The target is holo-[acyl-carrier-protein] synthase from an unclassified Hydrogenobaculum, the enzyme that attaches the phosphopantetheine arm to acyl carrier protein. The site is a mostly helical surface where a phenylalanine-rich patch is bordered by charged residues, many of them arginines.

Target sequence: MLGIDIIKNIRIAKALERFGYHFLNRVYTEYEINLCKMNVECLSGRFAAKEASIKAFSFLSIRRFSFRDFEVVKSKNGIPELRIKDAYINDFLKAQKLKPFISISHEKEFSVAVCYITKEERIC

The starting design is a 91-residue helical minibinder: MSREEKIAALFDAIMLGQVRLFIYEGKAGQKWFNKLERVADQVAAGESADSILRALDRIEREAERDGSPEARQAAEEARRIKDKVRELKRN

Backbone model:
Amino acid sequence: MLGIDIIKNIRIAKALERFGYHFLNRVYTEYEINLCKMNVECLSGRFAAKEASIKAFSFLSIRRFSFRDFEVVKSKNGIPELRIKDAYINDFLKAQKLKPFISISHEKEFSVAVCYITKEERIC
Amino acid sequence: MSREEKIAALFDAIMLGQVRLFIYEGKAGQKWFNKLERVADQVAAGESADSILRALDRIEREAERDGSPEARQAAEEARRIKDKVRELKRN
């Protein structure tokens, strides 16, 4: 199950100007706001990752997902990782032996993200 | 949920649809952005859930007839907002 999204970084900057902190608080978690502060590239990458995750998770046919269902954290190695706080969704993924992965890349004006949900290969 | 909380949740759903149109479609999405603003005006005016759903249905049908990339985005956003209206109506 795969989702992809690409976004112009300047469009995030303009959305911040137009919608202010209402945009920020409806899309990003407090953790993400504190991590990115007002860095447009950081916010753009996370926006794209959340959209990619919404698309990938739509294949599960559980419910509609929104931006705040997902949180993009930074691991100790500095690698972005997807966190889902909804206990039901986490239990569903565990029962189905599914694991989501994200990757974020930047090139000049753009942020690109993928979310890939794959079968976890391990003995239960 | 209180009536005030439901109204705020509808405004949030409409605003996120406008954000997606703005971010992904920019100027090409302005027509559809404006149509969603009129739905927000209807919510502010206290119009019924059924009136709001009918307005969103009209936007979705118009967008499907148009078929442009920005219209396809608008149709998806109209469907997202309709689902939210239905959810809030049940609560």
């Amino acid at each position: 199950m795969l989702g992809i999204d690409i976004i112009k970084n300047i469009r995030i900057a303009k959305a911040l100007e137009r919608f202010g902190y209402h945009f920020l608080n409806r899309v990003y978690t407090e953790y993400e706001i504190n991590l990115c502060k007002m860095n447009v590239e950081c916010l753009s990458g996370r926006f794209a990752a959340k959209e990619a995750s919404i698309k990938a998770f739509s294949f599960l046919s559980i419910r509609r997902f929104s931006f705040r269902d997902f949180e993009v954290v930074k691991s100790k190695n500095g690698i972005p990782e997807l966190r889902i706080k909804d206990a039901y969704i986490n239990d569903f993924l565990k029962a189905q032996k599914l694991k989501p992965f994200i990757s974020i890349s930047h090139e000049k004006e753009f942020s690109v993200a993928v979310c890939y949900i794959t079968k976890e290969e391990r003995i239960c | 949920m209180s009536r005030e909380e439901k109204i705020a949740a509808l405004f949030d759903a409409i605003m996120l649809g406008q954000v997606r149109l703005f971010i992904y479609e920019g100027k090409a999405g302005q027509k559809w952005f404006n149509k969603l603003e009129r739905v927000a005006d209807q919510v502010a005016a206290g119009e019924s859930a059924d009136s709001i759903l009918r307005a969103l249905d009209r936007i979705e049908r118009e967008a499907e007839r148009d078929g442009s990339p920005e219209a396809r985005q608008a149709a998806e956003e109209a469907r997202r907002i309709k689902d939210k209206v239905r959810e809030l109506k049940r609560n």

All structures and outcomes here are computed, not measured.

The binder's first helix makes most of the starting interface, lying across target F19, F23, F47 and F67 and forming salt bridges with target R26 and E51. Its second helix reaches target R18 and F19, and its fourth meets target R64. Each variant mutates the best binder so far, the incumbent, and is compared with it.

## Variant 1: position 33

The mutation is F to D at position 33, in helix 2, where the phenylalanine rests against target R18 and F19. It is predicted to boost binding, and the variant becomes the incumbent.

D33 forms a salt bridge with target R18, while binder M15 gains contact with target F23 and binder Q18 with target F19. The charge pair and these adjustments plausibly outweigh the lost aromatic packing in this background.

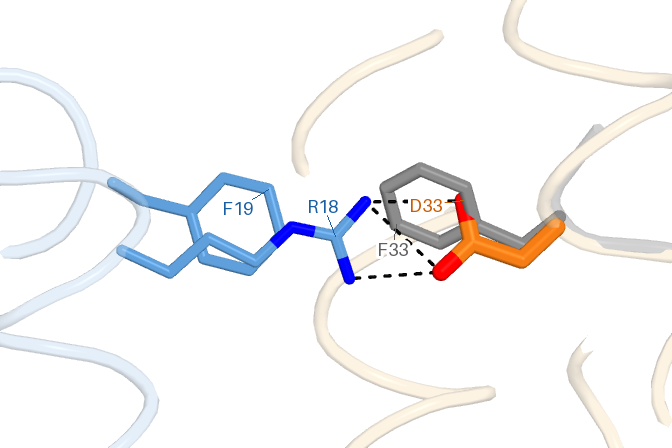
F to D at position 33, with the old side chain gray, the new one orange, and target R18 and F19 blue. Throughout, dashed lines are the polar contacts of just the one model drawn; the text goes by what most predictions agree on, which may be fewer bonds.

## Variant 2: positions 26 and 80

This variant combines G to E at position 26 with R to D at position 80. The loop glycine only grazes target R11, and the helix 4 arginine sits near the like-charged target R64. Predicted affinity is far lower, so neither mutation is kept.

No reliable bound structure emerges. Placing acids near arginines looks attractive on paper, but the pair fares badly, and this variant cannot separate their effects.

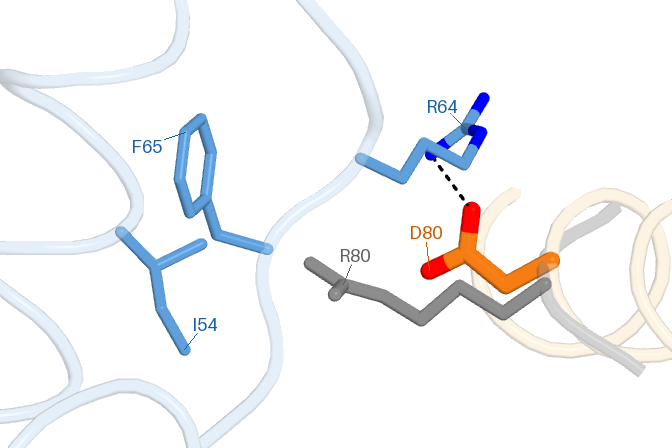
R to D at position 80, with target I54, R64 and F65.

## Variant 3: position 33

D to Q at position 33 replaces the aspartate paired with target R18. The change is expected to reduce affinity sharply, and D33 stays.

The binder can no longer be placed with confidence. A likely reason is that glutamine offers neither the charge of aspartate nor the aromatic surface of phenylalanine.

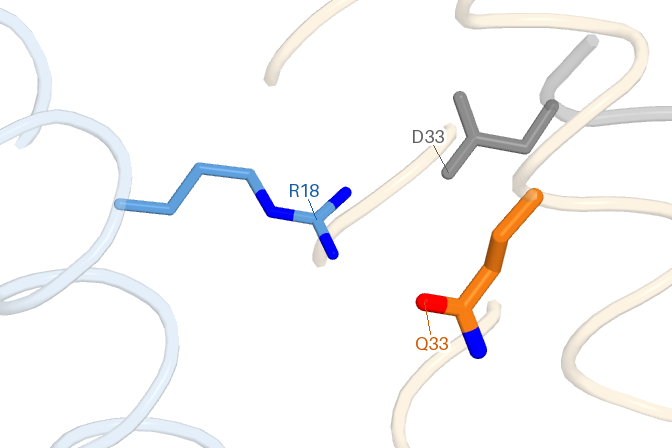
D to Q at position 33, beside target R18.

## Variant 4: position 22

F to Q at position 22 alters a helix 1 residue lying against target K14 and A15. It is predicted to be strongly deleterious and is dropped.

The modelled complex is too uncertain to give new contacts. Alanine and the hydrocarbon stem of lysine present a nonpolar surface, which probably suits a polar amide poorly.

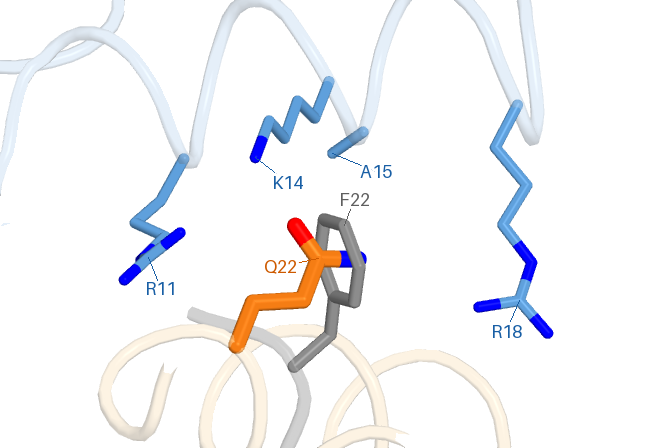
F to Q at position 22, with target R11, K14, A15 and R18.

## Variant 5: position 15

M to F at position 15 changes the helix 1 residue nestled among target F19, H22, F23 and R26. Predicted affinity is higher, giving a new incumbent with both F15 and D33.

F15 keeps the same partners, and a rigid ring may fill this aromatic groove better than flexible methionine. Nearby contacts also shift. Binder F22 gains target R18, and binder I23 trades target I7 for F23. Binder Q18 and V19 lose target F19 and F47, respectively.

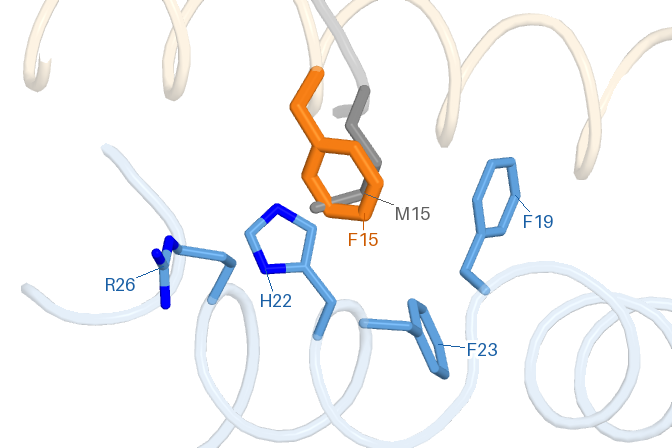
M to F at position 15, among target F19, H22, F23 and R26.

## Variant 6: position 26

G to Q at position 26 adds a side chain where the binder's loop brushes target R11. This is predicted to diminish binding greatly, so glycine remains.

There is no dependable bound pose to inspect. Both variants that replace G26 fare badly, suggesting that the loop needs glycine's small size or backbone freedom. Variant 2 therefore says little about D80 itself.

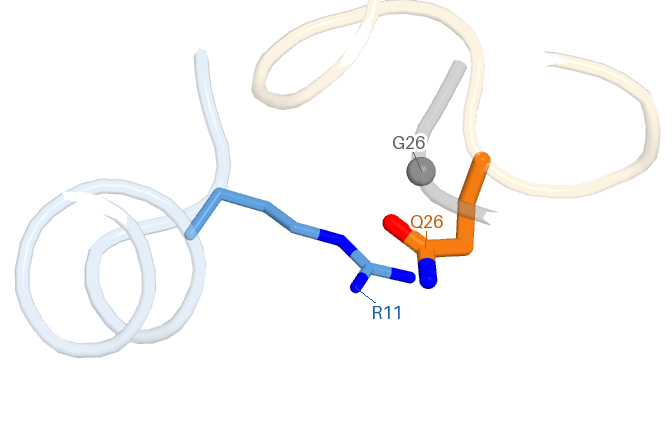
G to Q at position 26, near target R11.

## Variant 7: position 20

R to K at position 20 swaps the helix 1 arginine that forms a salt bridge with target E51 and leans on target F67. The swap is expected to reduce affinity and is not retained.

K20 preserves both interactions, but binder L16 loses target R26, and binder R80 is no longer close to target R64. Charge alone seems insufficient: arginine's broad, flat guanidinium may offer better hydrogen bonding and packing.

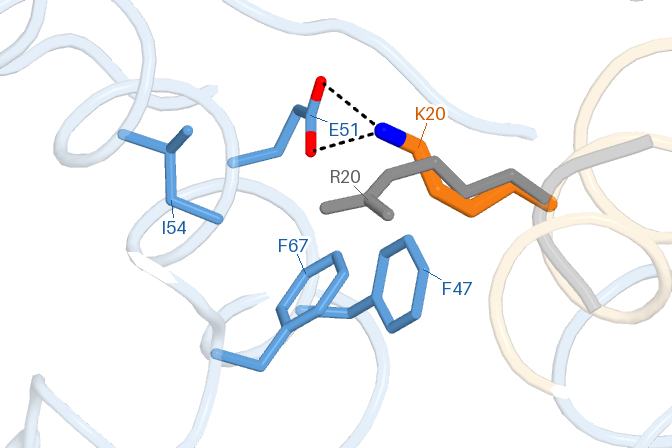
R to K at position 20, with target F47, E51, I54 and F67.

## Variant 8: position 22

F to V at position 22 shrinks a side chain that now contacts target K14, A15, R18 and F19. The mutation is predicted to be neutral, and the incumbent keeps F22.

Valine retains all of these partners except R18. Binder Q18, V19 and I23 regain target F19, F47 and I7, respectively, while binder L16 loses target R26 and binder I23 loses target F23. Taken with the glutamine result, this suggests that nonpolar character matters more here than a ring.

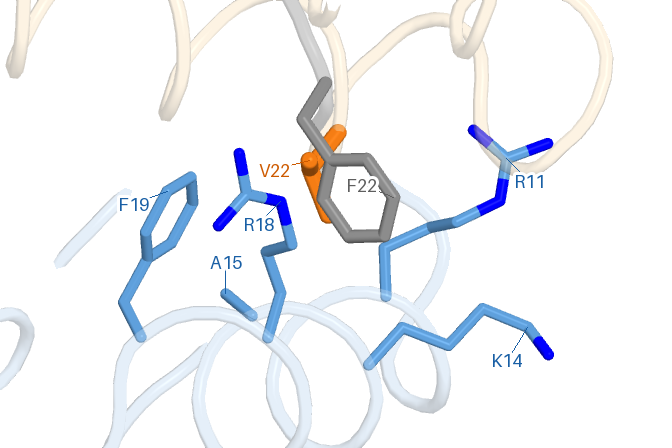
F to V at position 22, with target R11, K14, A15, R18 and F19.

## Variant 9: position 15

F to L at position 15 removes the ring touching target F19, H22, F23 and R26. Predicted affinity is lower, and F15 stays.

Leucine reaches only target F19 and H22. Methionine and phenylalanine both extend to target F23 and R26, so this position appears to need reach as well as hydrophobicity.

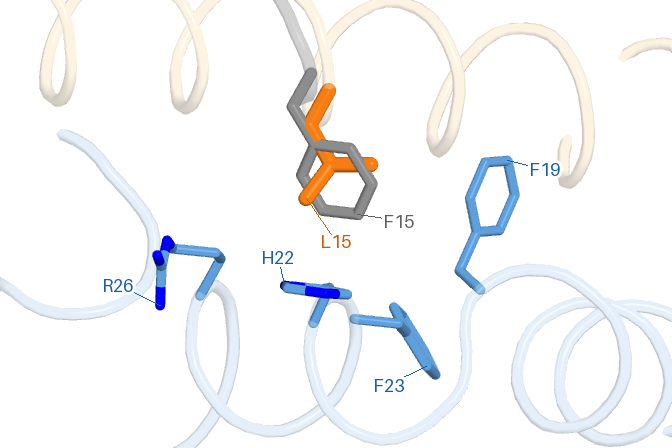
F to L at position 15, among target F19, H22, F23 and R26.

## Variant 10: position 79

R to E at position 79 reverses a helix 4 charge in marginal contact with target R64. Predicted affinity is essentially unchanged, and the incumbent stands.

E79 is just as peripheral to target R64, which may be why the complementary charge brings no gain.

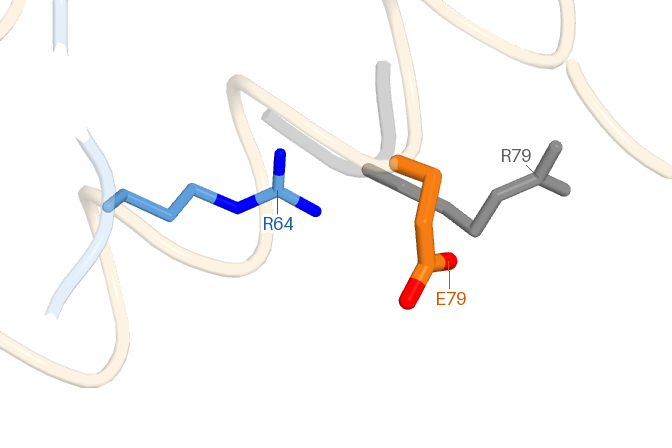
R to E at position 79, near target R64.

## Variant 11: positions 25 and 33

E to Y at position 25 comes together with D to F at position 33. The glutamate, at the end of helix 1, skims target R11, and the aspartate pairs with target R18. The combination is expected to enhance affinity and becomes the incumbent, carrying F15, Y25 and F33.

Y25 still hardly contacts target R11. F33 gives up the salt bridge to lie against target R18 and F19 again, and binder V19 recovers target F47. Neither mutation can be credited alone. Since aspartate was favored in variant 1, either Y25 outweighs its loss or the preference at position 33 depends on other residues, such as binder F15.

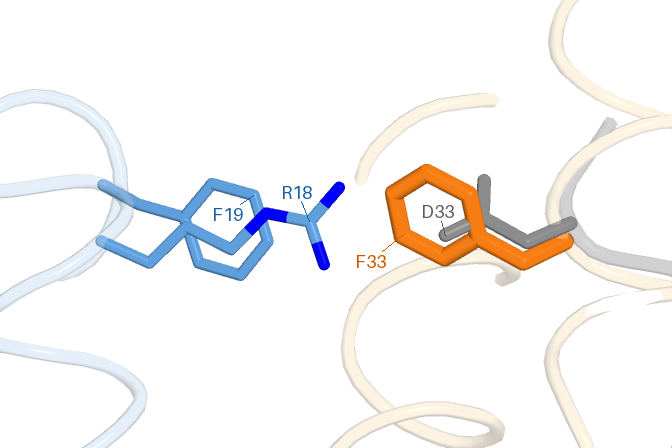
D to F at position 33, beside target R18 and F19.

## Variant 12: position 25

Y to W at position 25 enlarges the ring at the fringe of target R11. The effect on binding is predicted to be neutral, so Y25 is retained.

Tryptophan makes the same glancing contact, and its extra surface apparently finds nothing to engage.

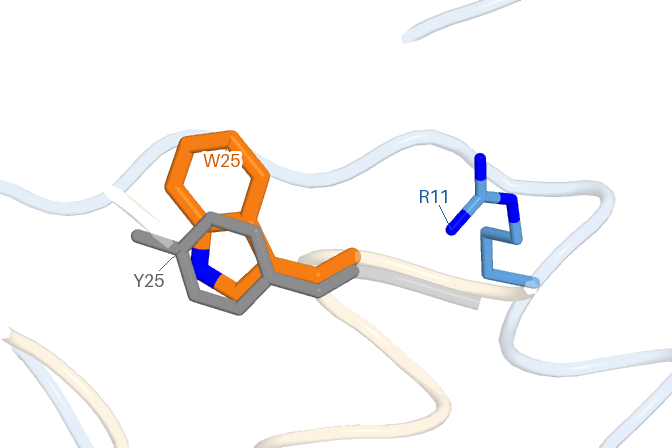
Y to W at position 25, near target R11.

## Variant 13: position 12

D to Y at position 12 replaces the helix 1 aspartate that sits against target R26 in a salt bridge. Predicted affinity is much lower, and D12 stays.

Tyrosine still contacts target R26 and hydrogen bonds to its backbone, but the charge pair is gone. The new bond seems a poor substitute for a carboxylate beside this arginine.

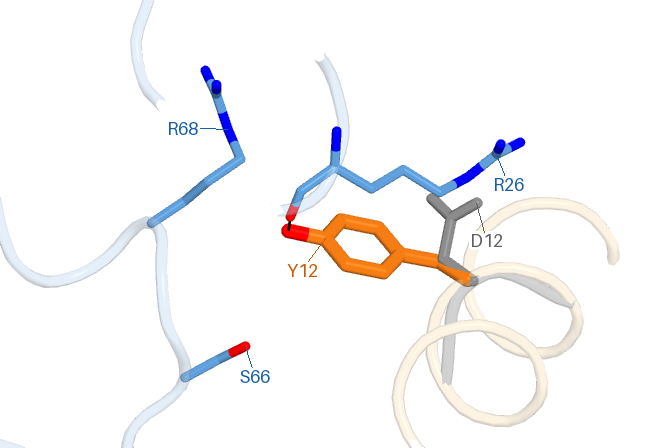
D to Y at position 12, with target R26, S66 and R68.

## Variant 14: position 79

R to D at position 79 puts a short acid in place of the arginine that scarcely reaches target R64. It is expected to leave affinity about the same and is not carried forward.

D79 does form a salt bridge with target R64. Such a pair at the interface edge may only just repay the cost of shedding water, so a new contact need not mean a better design.

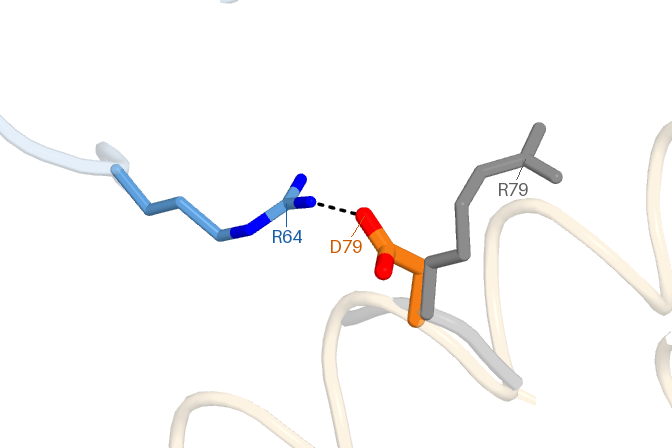
R to D at position 79, near target R64.

## Variant 15: position 20

R to K at position 20 is now made alongside Y25 and F33. Here the arginine lies against target E51 and F67 and pairs with the glutamate's charge. The mutation is again predicted to diminish binding, and R20 remains.

Lysine holds the salt bridge and the contact with target F67 but loses the packing against target E51. Binder V19 loses target F47, and binder R80 is no longer near target R64. A similar result in both backgrounds supports a role for arginine's shape.

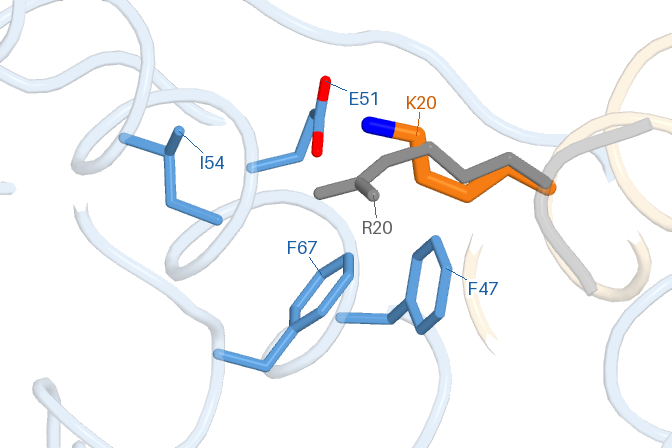
R to K at position 20, with target F47, E51, I54 and F67.

## Variant 16: positions 12 and 25

D to R at position 12 is paired with Y to E at position 25. The aspartate forms the salt bridge to target R26, and the tyrosine lightly brushes target R11. Together they are predicted to be highly deleterious, and both mutations are discarded.

No trustworthy binding mode is found. Repulsion between binder R12 and target R26 would fit variant 13's hint that an acid matters here, but losing Y25 may also contribute.

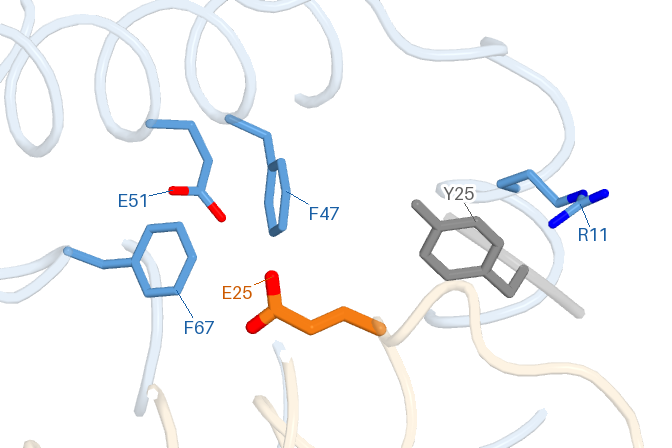
Y to E at position 25, with the variant laid onto the earlier design's pose and target R11, F47, E51 and F67 drawn.

## Variant 17: position 15

F to L at position 15 is made in the current incumbent, where the ring still spans target F19, H22, F23 and R26. This is expected to reduce affinity severely, so F15 is kept.

Leucine again misses target F23 and R26. This time binder V19 also loses target F47, which may explain why the penalty exceeds that in variant 9.

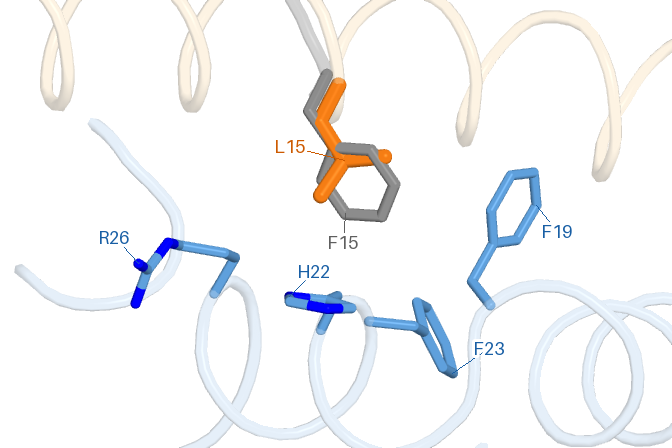
F to L at position 15, among target F19, H22, F23 and R26.

## Variant 18: position 16

L to V at position 16 shortens a helix 1 side chain contacting target R26 and F67. Predicted affinity is lower, and the incumbent is unchanged.

Valine keeps target F67 but loses R26. Its shorter reach is the likely cause, perhaps compounded by its weaker preference for helices.

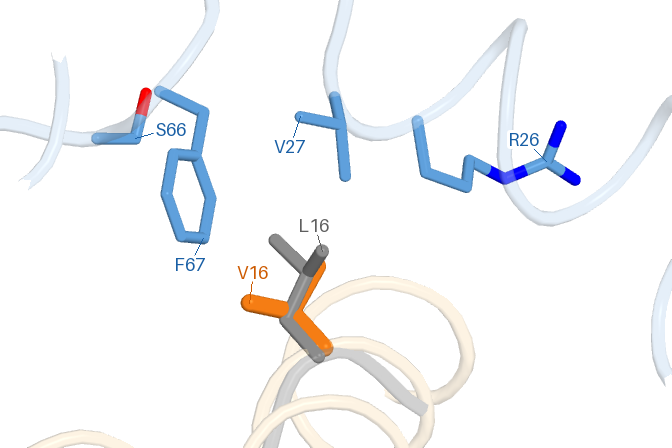
L to V at position 16, with target R26, V27, S66 and F67.

## Variant 19: position 16

L to Q at position 16 puts an amide in place of the same leucine between target R26 and F67. It is predicted to diminish binding substantially, and L16 stays.

Like valine, glutamine retains only target F67, so the contacts alone do not explain its much poorer showing. Holding a polar group against a phenyl ring probably adds a desolvation cost.

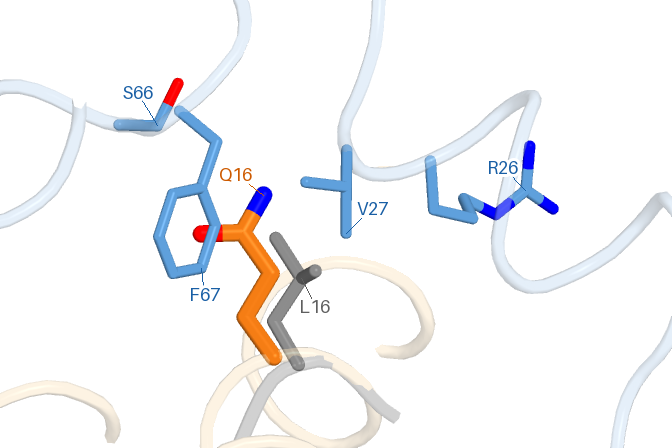
L to Q at position 16, with target R26, V27, S66 and F67.

## The best design and what the target wants

The overall best is variant 11: MSREEKIAALFDAIFLGQVRLFIYYGKAGQKWFNKLERVADQVAAGESADSILRALDRIEREAERDGSPEARQAAEEARRIKDKVRELKRN

It differs from the start by M to F at position 15 and E to Y at position 25, with position 33 back at phenylalanine. Its predicted affinity is far higher than the starting design's, and its interface is modelled with confidence.

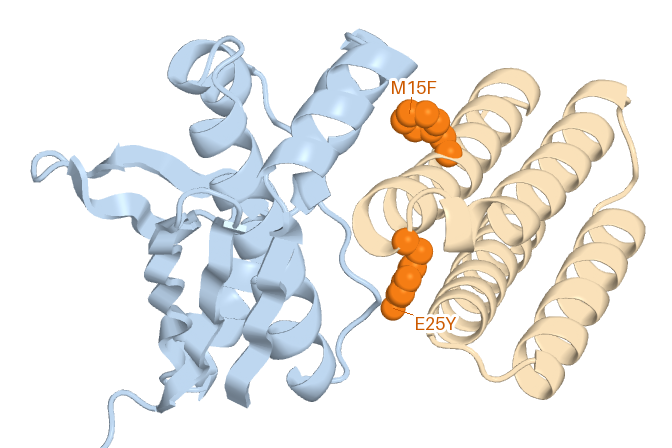
The final complex, with the target pale blue, the binder pale orange, and the side chains that differ from the start as orange spheres.

The predictions favor a binder whose first helix covers the target's aromatic patch with nonpolar side chains. Phenylalanine does best at position 15, spanning target F19, H22, F23 and R26, and leucine at position 16, linking target R26 and F67. Position 22 accepts phenylalanine or valine. Binder V19, I23 and Y24 complete this face, with hydrogen bonds from I23 to target R11 and from Y24 to target D5, though these positions were not varied.

Around that core, the predictions favor aspartate at position 12 opposite target R26, arginine at position 20 opposite target E51, and glycine in the loop at position 26. Position 33 can meet target R18 with either a ring or an acid, possibly depending on background. Tyrosine and tryptophan fare alike at position 25, and an acid at position 79 brings no predicted gain.

The changes to avoid, by these predictions, are glutamine at positions 16, 22 or 33, shorter side chains at 15 or 16, lysine at 20, loss of the acid at 12, and replacement of the glycine at 26.